# Designing a minibinder against the formate dehydrogenase accessory sulfurtransferase FdhD

The target is FdhD, the bacterial formate dehydrogenase accessory sulfurtransferase.

Target sequence: MANRDQQSPPSRAGPSPIAPGVSPGTPEARTPGSRRGRMLAESAAVEEWLVWLEVNGEPAVTWMCTPGQLEELATGWLHGEGYIESLDDLIKLRPCATDLGFWAEVKPERVTLVKGESRRRVLASGCGAVSTFLADPQAVQHASARGEPPPAETLRALFKELFARGARYNETGGIHAAALTDNTALEFHAEDIGRHNAVDKVIGAAVIARQPIAGRGLLVTGRISAELAYKAARAGLAYVATPSVPSTLALTIAQRSGMVLVGRAVSGTPHIHRPET

Starting minibinder sequence: MRLFPFVFLVNFPEDNVVVVFRLYREPSPDPDGPDTYLLSVREYENGRPDDPREVSAADSQAAAIDRAIAAAPPDSPVARALRELREWYDEQYR

Predicted complex (target, then binder):
């Protein structure tokens, strides 16, 4: 089934606790691999789909993603790869009627520019799409927007809001979230099993809505990998914050692009990594 | 249970409008009954998104699209985008 798993409307909390006085050893329930019993109790499983993209008739990427916000995922990915600079470069996304995928139509000059760049294929350090990654120092020079994260208490409040908005996260706990912020409120929230896909979804949402990205902050729930930092830098983001930590290569990318990284953003004193001027 | 949506995006840059359709399939609760196809639209006018709304439901993708066309205000960006979606759908099934 080139099938779609159901979009996750609210499901119940994770596996039910054992009722008081219930023996865990009922004979029917003891069969290892009972699909029926586990499927009925598996409200915490996360959706994951293979979705392909072609750009102007050529294969471009296949995502392992959470099905949802797919126009935003595609648009954000196109932006991050340089196929579009703004919504004006995106003409159309056309679905496949029989399979999970899109054909994107972008201005032909954008494809020519992307093909002319020197690129290396790099495996992402997490789940998600196979990513093409510029190893060229020029990739970091176009991220020049400056800005600062808000004070720690404001940052914690923004993360509290991010977690509260996470409908799939609140159902399953196994999914990543991202949001853009102007330091006062969240904009363009997204969830995905792949943390890089969640970032592409929020960037894509902003592109479609023609909202500024440069100078904004990005909140993410997972580690800041090199790929994630690279995407943020190409978008011109002022900072990326996480309750987790950045990698050392992410710090190098942020230093070169002028972007601030914030680790441990929710508990204790945030670890702020500012680039040298 | 809603299955993976089809997504169709059309950009009308002269009008500063984007139209996004999502088409969902809901399996029938009756195993012998037909699935329902739901067509949803979201518009961005000058970058401002409307709330997504269901514009049709039918027993086939083609019928859902045709019902939406019949209900759409004439000459609206939605009506123009639906004609493109219908043409695209027909090309897929010829």
């Amino acid at each position: 089934m080139a099938n779609r798993d159901q979009q996750s409307p609210p499901s119940r909390a994770g596996p039910s606790p054992i009722a008081p006085g219930v023996s865990p050893g009922t004979p029917e329930a003891r069969t290892p691999g009972s699909r029926r019993g586990r499927m009925l109790a598996e409200s915490a499983a996360v959706e994951e789909w293979l979705v392909w993209l072609e750009v102007n008739g050529e294969p471009a990427v296949t995502w392992m993603c959470t099905p949802g916000q797919l126009e935003e995922l595609a648009t954000g990915w196109l932006h991050g790869e340089g196929y579009i600079e703004s919504l004006d470069d995106l003409i159309k996304l056309r679905p496949c009627a029989t399979d999970l995928g899109f054909w994107a139509e972008v201005k032909p000059e954008r494809v020519t520019l992307v093909k002319g760049e020197s690129r290396r294929r790099v495996l992402a350090s997490g789940c998600g799409a196979v990513s093409t990654f510029l190893a060229d120092p020029q990739a970091v020079q176009h991220a020049s927007a400056r800005g600062e994260p808000p004070p720690a208490e404001t940052l914690r409040a923004l993360f509290k809001e991010l977690f509260a908005r996470g409908a799939r996260y609140n159902e399953t706990g196994g999914i990543h979230a991202a949001a853009l912020t102007d330091n006062t409120a969240l904009e363009f929230h997204a969830e995905d099993i792949g943390r890089h896909n969640a970032v592409d979804k929020v960037i894509g949402a902003a592109v479609i809505a023609r909202q500024p990205i440069a100078g904004r902050g990005l909140l993410v729930t997972g580690r800041i990998s090199a790929e994630l930092a690279y995407k943020a830098a190409r978008a011109g983001l002022a900072y990326v914050a996480t309750p987790s930590v950045p990698s050392t290569l992410a710090l190098t990318i942020a230093q070169r692009s002028g972007m601030v990284l914030v680790g441990r953003a929710v508990s204790g004193t945030p670890h702020i990594h500012r680039p040298e001027t | 249970m809603r299955l993976f949506p089809f997504v169709f995006l059309v950009n009308f840059p002269e009008d500063n409008v984007v139209v996004v359709f999502r088409l969902y399939r809901e399996p029938s609760p009756d195993p012998d009954g037909p699935d329902t196809y739901l067509l949803s639209v979201r518009e961005y006018e000058n970058g401002r998104p409307d709330d997504p709304r269901e514009v049709s439901a039918a027993d086939s993708q083609a019928a859902a699209i045709d019902r939406a066309i019949a209900a759409a205000p004439p000459d609206s960006p939605v009506a123009r985008a639906l004609r493109e979606l219908r043409e695209w759908y027909d090309e897929q099934y010829r």

Every structure and every verdict on binding below was computed; none comes from an experiment.

## 1. Positions 3 and 47

The first variant carried two mutations, L to R at position 3 and G to I at position 47. In the starting design, L3 on the first strand had no lasting contact with the target, and G47, in a loop, only grazed the target's A209, R210 and Q211. Here is the call for L3R with G47I: predicted binding was down. The new R3 formed a salt bridge with the target's E47, while I47 still only grazed A209 and Q211. The binder also shifted on the target. A new salt bridge should help if anything, so these contacts do not explain the loss. The starting design remained the baseline.

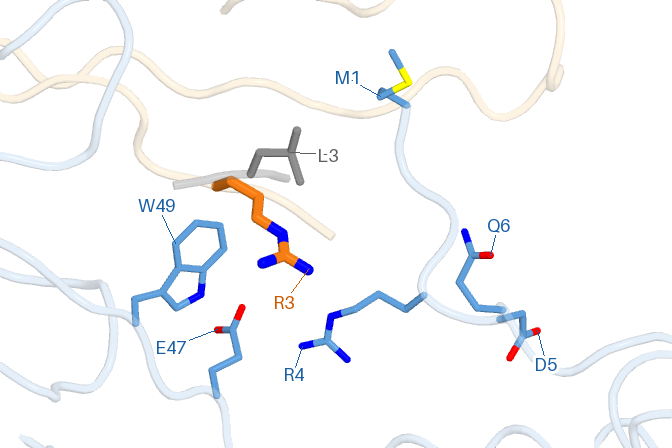
L3R in close-up, with the old side chain in gray, the new one in orange and target residues including E47 and W49 in blue. Only one of the repeated predictions is pictured each time, with dashes for its possible hydrogen bonds; the text goes by what most predictions agree on, which may be fewer bonds.

## 2. Positions 2, 8, 84 and 93

This variant combined R to Y at position 2, F to Y at position 8, E to K at position 84 and Y to F at position 93. R2 had no steady partner. F8 lay against the target's K92, R94 and P95, E84 made a salt bridge with K92, and Y93 sat on A97. All told, the four-mutation variant was predicted to bind the target far more weakly. The model of the complex was too uncertain for any new contact to be read. One plausible contributor is E84K, which would set a positive charge where the baseline had a negative one facing the target's lysine. The baseline did not change.

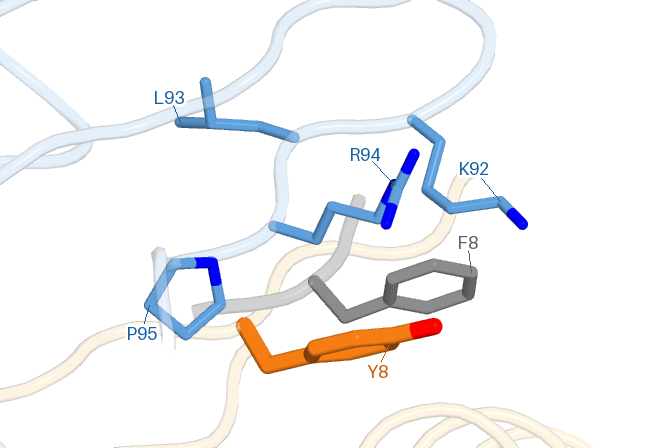
F8Y in close-up, with the target's K92, L93, R94 and P95.

## 3. Positions 8, 11, 22 and 88

Four mutations came together here: F to Y at position 8, N to Q at position 11, R to L at position 22 and W to Y at position 88. F8 packed as described above. The N11 side chain hydrogen-bonded to the backbone of the target's L87 and L90, while its own backbone paired with that of I91. R22 held a salt bridge with E71, and W88 covered R94 and P95 and hydrogen-bonded to the backbone of P95.

The binder bearing all four was predicted to stick to the target about as well as the baseline. Y8 kept only P95, and L22 merely brushed E71. Q11 still reached the backbone of L87 and L90 and added R210, but the backbone pairing with I91 was gone. Y88 hydrogen-bonded to K92 and stayed against R94. As the pose moved, the binder's R42 gained a salt bridge with the target's E72 and its Y89 settled on A97, while N16 and V18 lost their contacts. Gains and losses may simply have offset each other. The baseline stood.

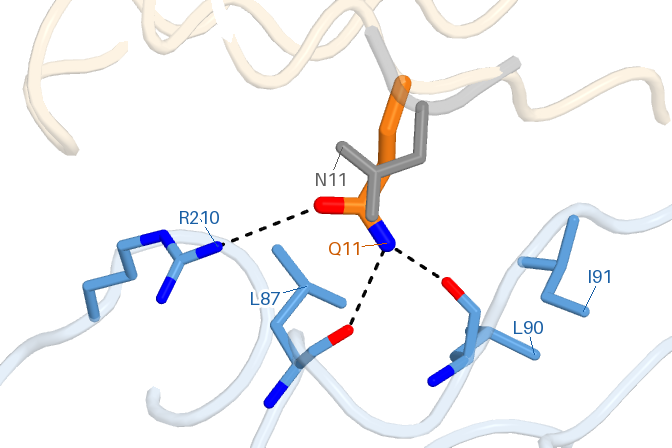
N11Q in close-up, with the old binder laid onto the new pose and the target's L87, L90, I91 and R210 shown.

## 4. Positions 5 and 16

Next came P to V at position 5 and N to R at position 16. P5 just grazed the target's L70, and N16 hydrogen-bonded to R210. Here is the call for P5V with N16R: predicted binding was up, by a large margin. V5 made no steady contact. R16 lay against R210 despite the like charges, and in the shifted pose the binder's L9 also reached E71. Two neighboring arginines would normally repel, so the contacts give no clear reason for the gain, and nothing here separates the two mutations. Both were carried forward into a new baseline.

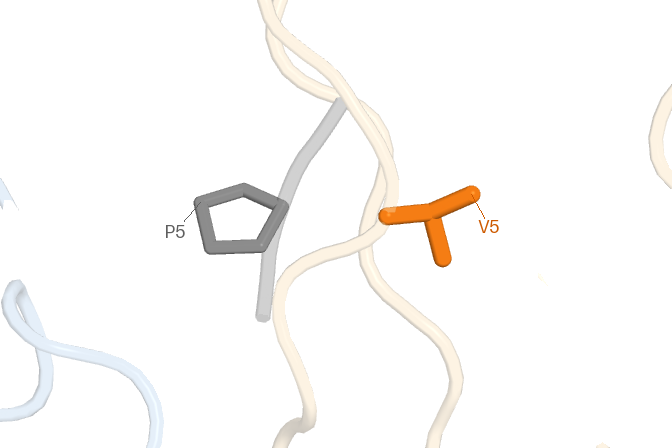
P5V in close-up, with the old binder laid onto the new pose and no target residue near enough to be drawn.

## 5. Positions 46 and 56

This variant had N to D at position 46 and S to A at position 56. N46, in a loop, barely met the target's R210, and S56 had no steady contact. All told, the N46D and S56A variant was predicted to bind the target about as strongly as the baseline. D46 still only grazed R210, and A56 touched nothing lasting. After a shift in pose, the binder's Q92 hydrogen-bonded to the backbone of A97. An acid near R210 has the right charge, but so slight a contact may contribute little. Neither mutation was kept.

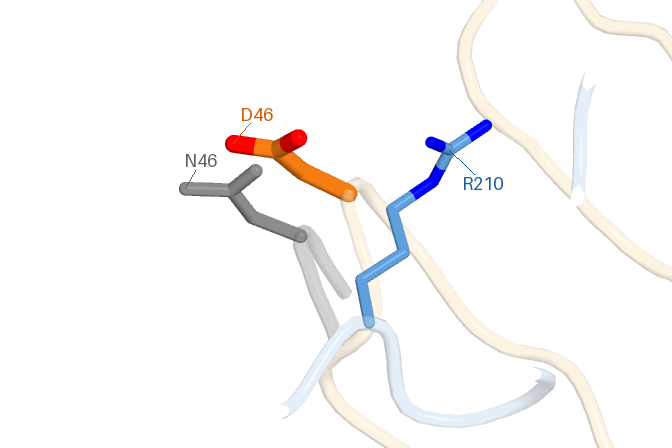
N46D in close-up, with the target's R210.

## 6. Positions 46 and 93

N to D at position 46 was tried again, now beside Y to F at position 93. N46 grazed R210, and Y93, on the second helix, packed against the target's A97. The binder bearing N46D and Y93F was predicted to stick to the target about as well as the baseline. D46 made the same faint contact as before, and F93 stayed on A97 even though the pose shifted. That suggests the aromatic ring, rather than the tyrosine's hydroxyl, does the work against this small nonpolar residue. The baseline was unchanged.

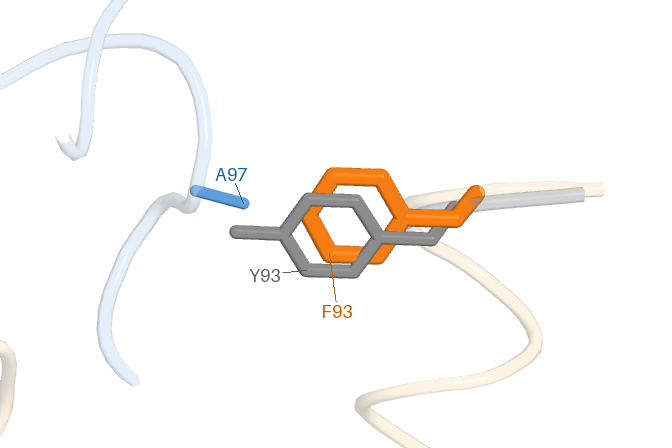
Y93F in close-up, with the old binder laid onto the new pose and the target's A97 shown.

## 7. Positions 7, 9, 13 and 92

The mutations were V to Y at position 7, L to I at position 9, P to H at position 13 and Q to S at position 92. V7 packed on the target's E71 and F102. L9 sat among E71, L90, L93 and I208, with its backbone paired to that of L93. P13 touched D88, and Q92 lay on A97. Here is the call for this foursome: predicted binding was far down. No reliable complex emerged, so the new contacts are unknown. Tyrosine is much bulkier than valine and may not have fitted at position 7, but three other changes came with it. The baseline stayed put.

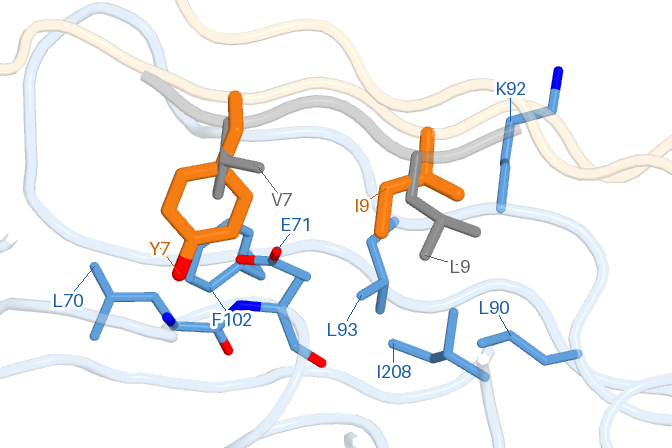
V7Y and L9I in close-up, with the variant laid onto the earlier design's pose and target residues including E71, L93, F102 and I208 shown.

## 8. Positions 8, 46, 48 and 62

This variant joined F to M at position 8, N to D at position 46, R to E at position 48 and A to L at position 62. In the current baseline F8 packed on the target's R94 and P95, N46 grazed R210, and R48 and A62 had no steady contact. All told, the variant was predicted to bind the target more strongly. M8 covered the same R94 and P95, D46 still brushed R210, E48 just reached Q211, and L62 met nothing on the target. Q92 gained a hydrogen bond to the backbone of A97 as the pose shifted. Methionine is nonpolar and flexible, which may suit this patch, though the gain cannot be pinned on any one change. All four became part of the baseline.

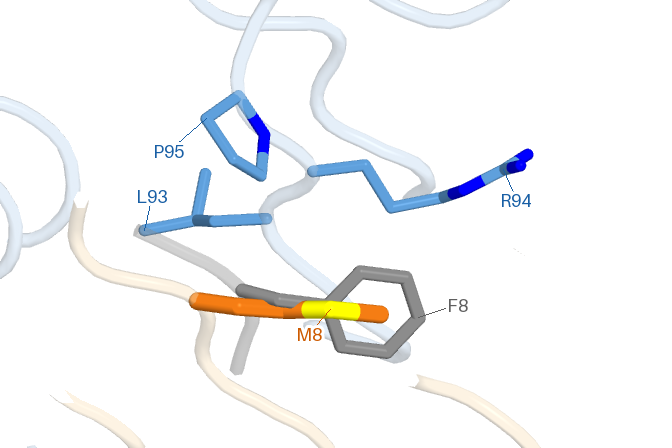
F8M in close-up, with the target's L93, R94 and P95.

## 9. Positions 2, 11, 20 and 84

Here R to M at position 2, N to E at position 11, V to L at position 20 and E to Y at position 84 were combined. R2 was free of the target. N11 held its hydrogen bonds to the backbone of L87 and L90, its backbone pairing with I91, and a packing contact with I91. V20 rested on E71, and E84 paired with K92. The binder bearing these four was predicted to stick to the target far worse than the baseline. The modelled complex was not trustworthy enough to show what replaced the old contacts. Losing the negative charge opposite K92 is one possible cost among several. The baseline was kept.

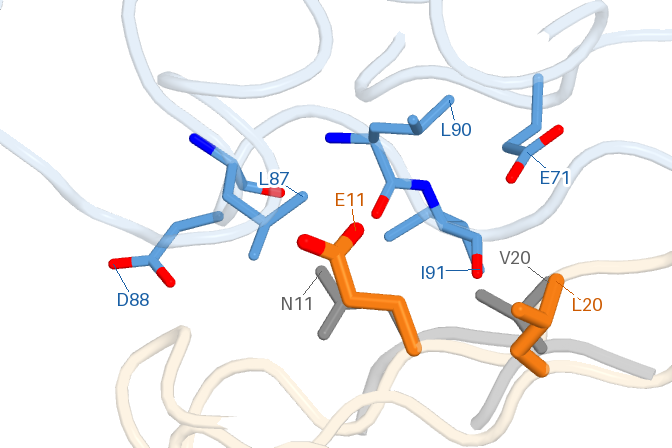
N11E and V20L in close-up, with the variant laid onto the earlier design's pose and the target's E71, L87, D88, L90 and I91 shown.

## 10. Positions 4 and 7

Two mutations on the first strand followed, F to P at position 4 and V to L at position 7. F4 packed on the target's W49 and L70, and V7 on E71 and F102. Here is the call for F4P with V7L: predicted binding was down. P4 lost its partners, whereas L7 kept E71 and F102 and added L70. With the pose shifted, L9 no longer reached I208 and V20 left E71. Swapping a large aromatic ring for a small proline probably gave up nonpolar contact at position 4. The baseline held.

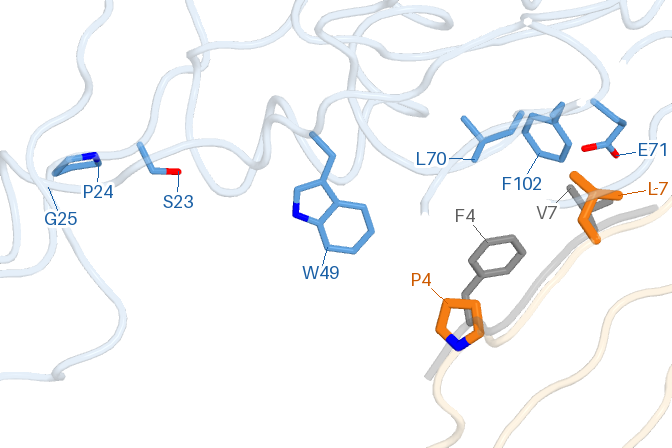
V7L and F4P in close-up, with target residues including W49, L70, E71 and F102.

## 11. Positions 9, 47, 93 and 94

The set was L to I at position 9, G to F at position 47, Y to D at position 93 and R to L at position 94. L9 packed on the target's L90, L93 and I208 and paired with the backbone of L93. G47 skimmed I208, A209 and R210, Y93 covered A97, and R94 had no steady contact. All told, this variant was predicted to bind the target far more weakly. Its pose could not be placed with confidence. A charged aspartate is a poor substitute for an aromatic ring against alanine, which may have contributed. Nothing was carried forward.

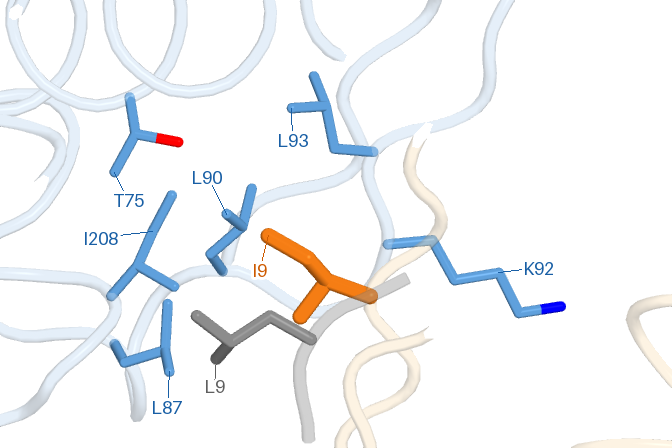
L9I in close-up, with target residues including L87, L90, L93 and I208.

## 12. Positions 18 and 93

This pair was V to I at position 18 and Y to R at position 93. V18 packed on the target's L87, and Y93 on A97. The binder bearing V18I and Y93R was predicted to stick to the target far worse than the baseline. I18 kept L87, but R93 made no steady contact. In the shifted pose F4 moved onto the target's A19, and V20 lost E71. Since position 18 held its contact, the lost packing at position 93 is the likelier problem, though the two were not tested apart. The baseline did not move.

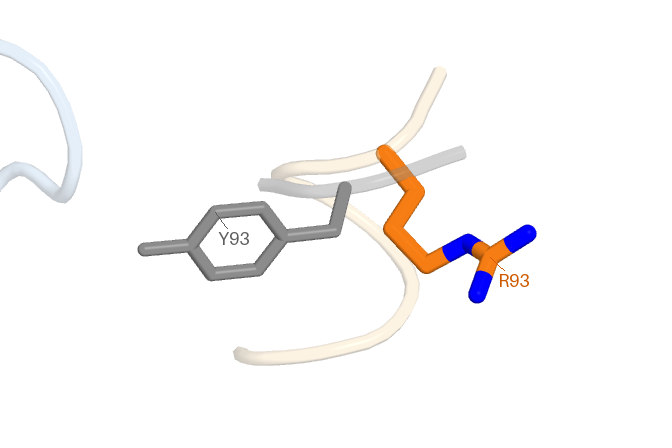
Y93R in close-up, with the old binder laid onto the new pose and no target residue near enough to be drawn.

## 13. Positions 9, 11, 47 and 93

L to W at position 9, N to L at position 11, G to A at position 47 and Y to F at position 93 arrived together. The residues they replaced had the same contacts as before: L9 in its nonpolar pocket, N11 on the backbone of L87 and L90, G47 grazing the loop near R210, and Y93 on A97. Here is the call for this combination: predicted binding was far down. Again no dependable pose came out. Leucine's side chain cannot form the hydrogen bonds that asparagine's did, a likely cost, and tryptophan may be too large for position 9. The baseline remained.

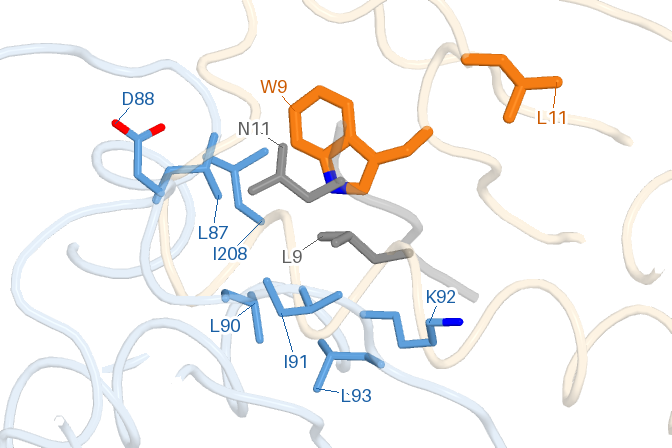
L9W and N11L in close-up, with the variant laid onto the earlier design's pose and target residues including L87, L90, I91 and L93 shown.

## 14. Positions 4 and 61

Next were F to L at position 4 and Q to M at position 61. F4 lay on the target's W49 and L70, and Q61 was away from the interface. All told, the F4L and Q61M variant was predicted to bind the target about as strongly as the baseline. The pose shifted, L4 made no steady contact, and neither did M61. The loss of F4's packing therefore seems to have been tolerated, or offset in a way the contacts do not show. The baseline was retained.

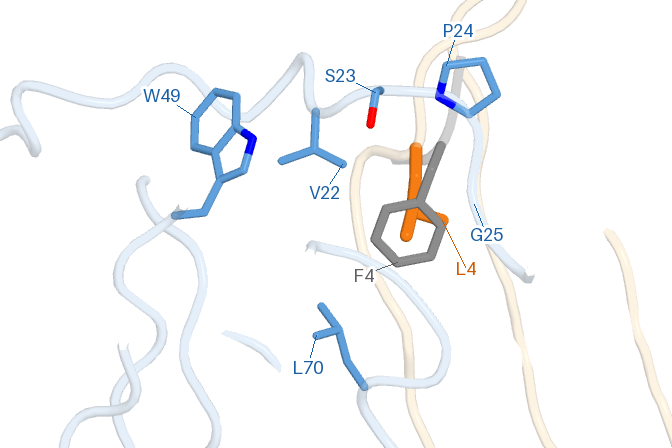
F4L in close-up, with target residues including W49 and L70.

## 15. Positions 20 and 45

V to I at position 20 was paired with E to V at position 45. V20 packed on the target's E71, while E45 had no steady contact. The binder bearing V20I and E45V was predicted to stick to the target better than the baseline. I20 only skimmed E71 and I208, V45 touched nothing lasting, and the pose shifted. These contacts do not account for the gain. Both mutations joined the baseline.

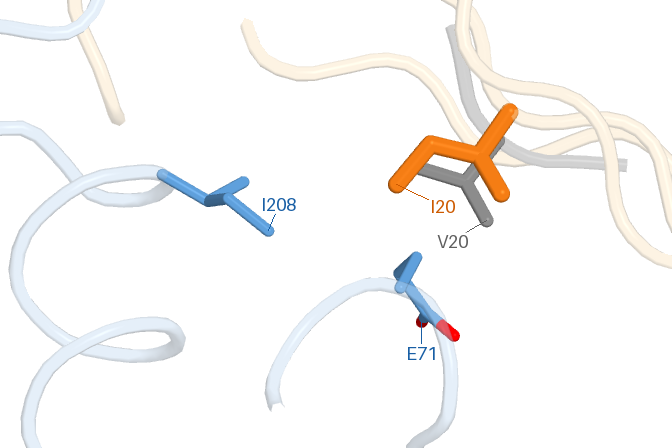
V20I in close-up, with the target's E71 and I208.

## 16. Positions 4, 9, 16 and 88

This variant held F to D at position 4, L to M at position 9, R to D at position 16 and W to Y at position 88. F4 packed on the target's L70, L9 on L90, L93 and I208, and R16 on R210. W88 covered R94, P95 and A97 and hydrogen-bonded to the backbone of P95. Here is the call for these four: predicted binding was far down.

D4 barely met G68. M9 kept L90, L93 and its backbone pairing but lost I208. D16 formed a salt bridge with R210, and Y88 held only R94. Q92 also lost its hydrogen bond to A97. The favorable new charge pair evidently did not make up for the rest, and shrinking nonpolar contact at several positions is a reasonable suspect. The baseline stood.

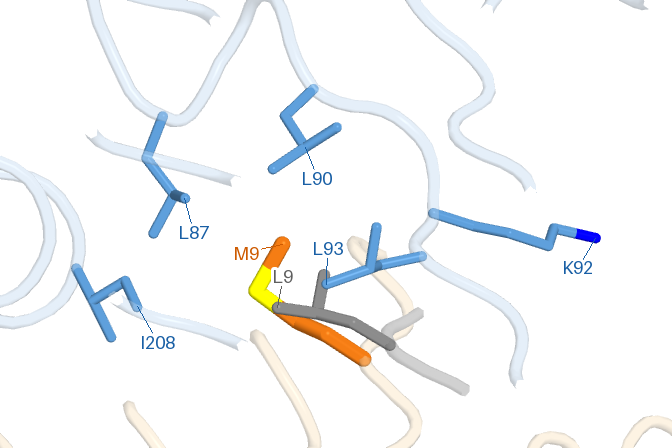
L9M in close-up, with target residues including L90, L93 and I208.

## 17. Positions 88 and 92

The last variant had W to Y at position 88 and Q to E at position 92. W88 made the contacts just described, and Q92 packed on the target's A97 and W103 while hydrogen-bonding to the backbone of A97. All told, the W88Y and Q92E variant was predicted to bind the target more weakly. Y88 hydrogen-bonded to K92 and lay against K92 and R94, but left P95 and A97. E92 kept only its packing on A97. With the pose shifted, M8 lost R94, E91 lost its salt bridge with R94, and Y93 came off A97. The smaller tyrosine ring probably covered less of this patch. The baseline was unchanged.

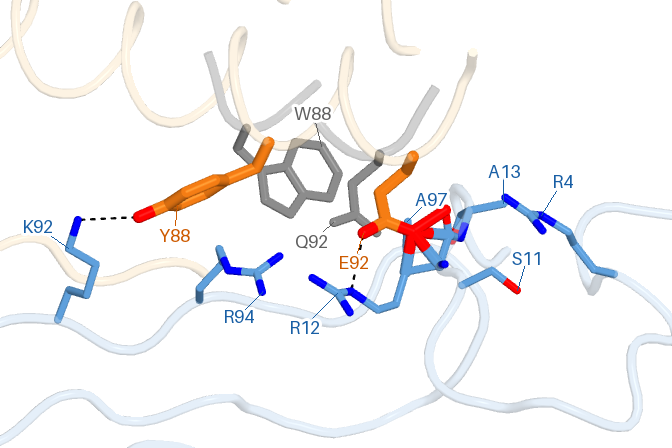
Q92E and W88Y in close-up, with target residues including K92, R94 and A97.

## The best design

The best design was the variant from the fifteenth trial. It combined P5V, N16R, F8M, N46D, R48E, A62L, V20I and E45V, and was predicted to bind far more strongly than the starting design.

Best minibinder sequence: MRLFVFVMLVNFPEDRVVVIFRLYREPSPDPDGPDTYLLSVREYVDGEPDDPREVSAADSQLAAIDRAIAAAPPDSPVARALRELREWYDEQYR

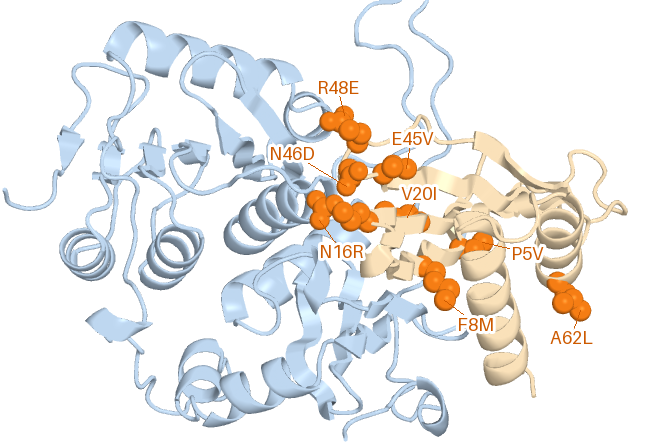
The whole final complex, with the target in pale blue, the binder in pale orange and the side chains that differ from the start as orange spheres.

## What this target wants from a binder

The predictions favor a binder that lays its first strand along the target's L87 to P95 stretch and braces it with its second helix.

On that strand, position 9 wants leucine. Isoleucine, tryptophan and methionine all appeared in variants predicted to be far worse, though always in company. Position 11 wants a polar side chain that can reach the backbone of L87 and L90: glutamine appeared in a variant that held level, while glutamate and leucine appeared in far weaker ones. Position 7 favors compact valine, and position 8 accepts methionine against R94 and P95. Position 4 tolerated leucine, but proline and aspartate came with losses.

On the helix, position 93 needs an aromatic ring over A97. Phenylalanine held level in one variant, whereas arginine and aspartate came with large losses. Tryptophan is the safer choice at position 88, since tyrosine held level once and came with losses twice. Glutamine suits position 92, and glutamate at position 84 answers K92.

Charge matching alone is a weak guide. Arginine at position 16 arrived with a large predicted gain despite facing R210, and aspartate there came with a large loss despite its salt bridge. Losing R22's salt bridge with E71 was tolerated once, among other changes.

What to avoid, then, is charge in place of the ring at position 93, lost nonpolar cover at positions 9 and 88, and a positive charge facing K92. Most of these mutations were tested in groups, so each lesson is a lead to test singly.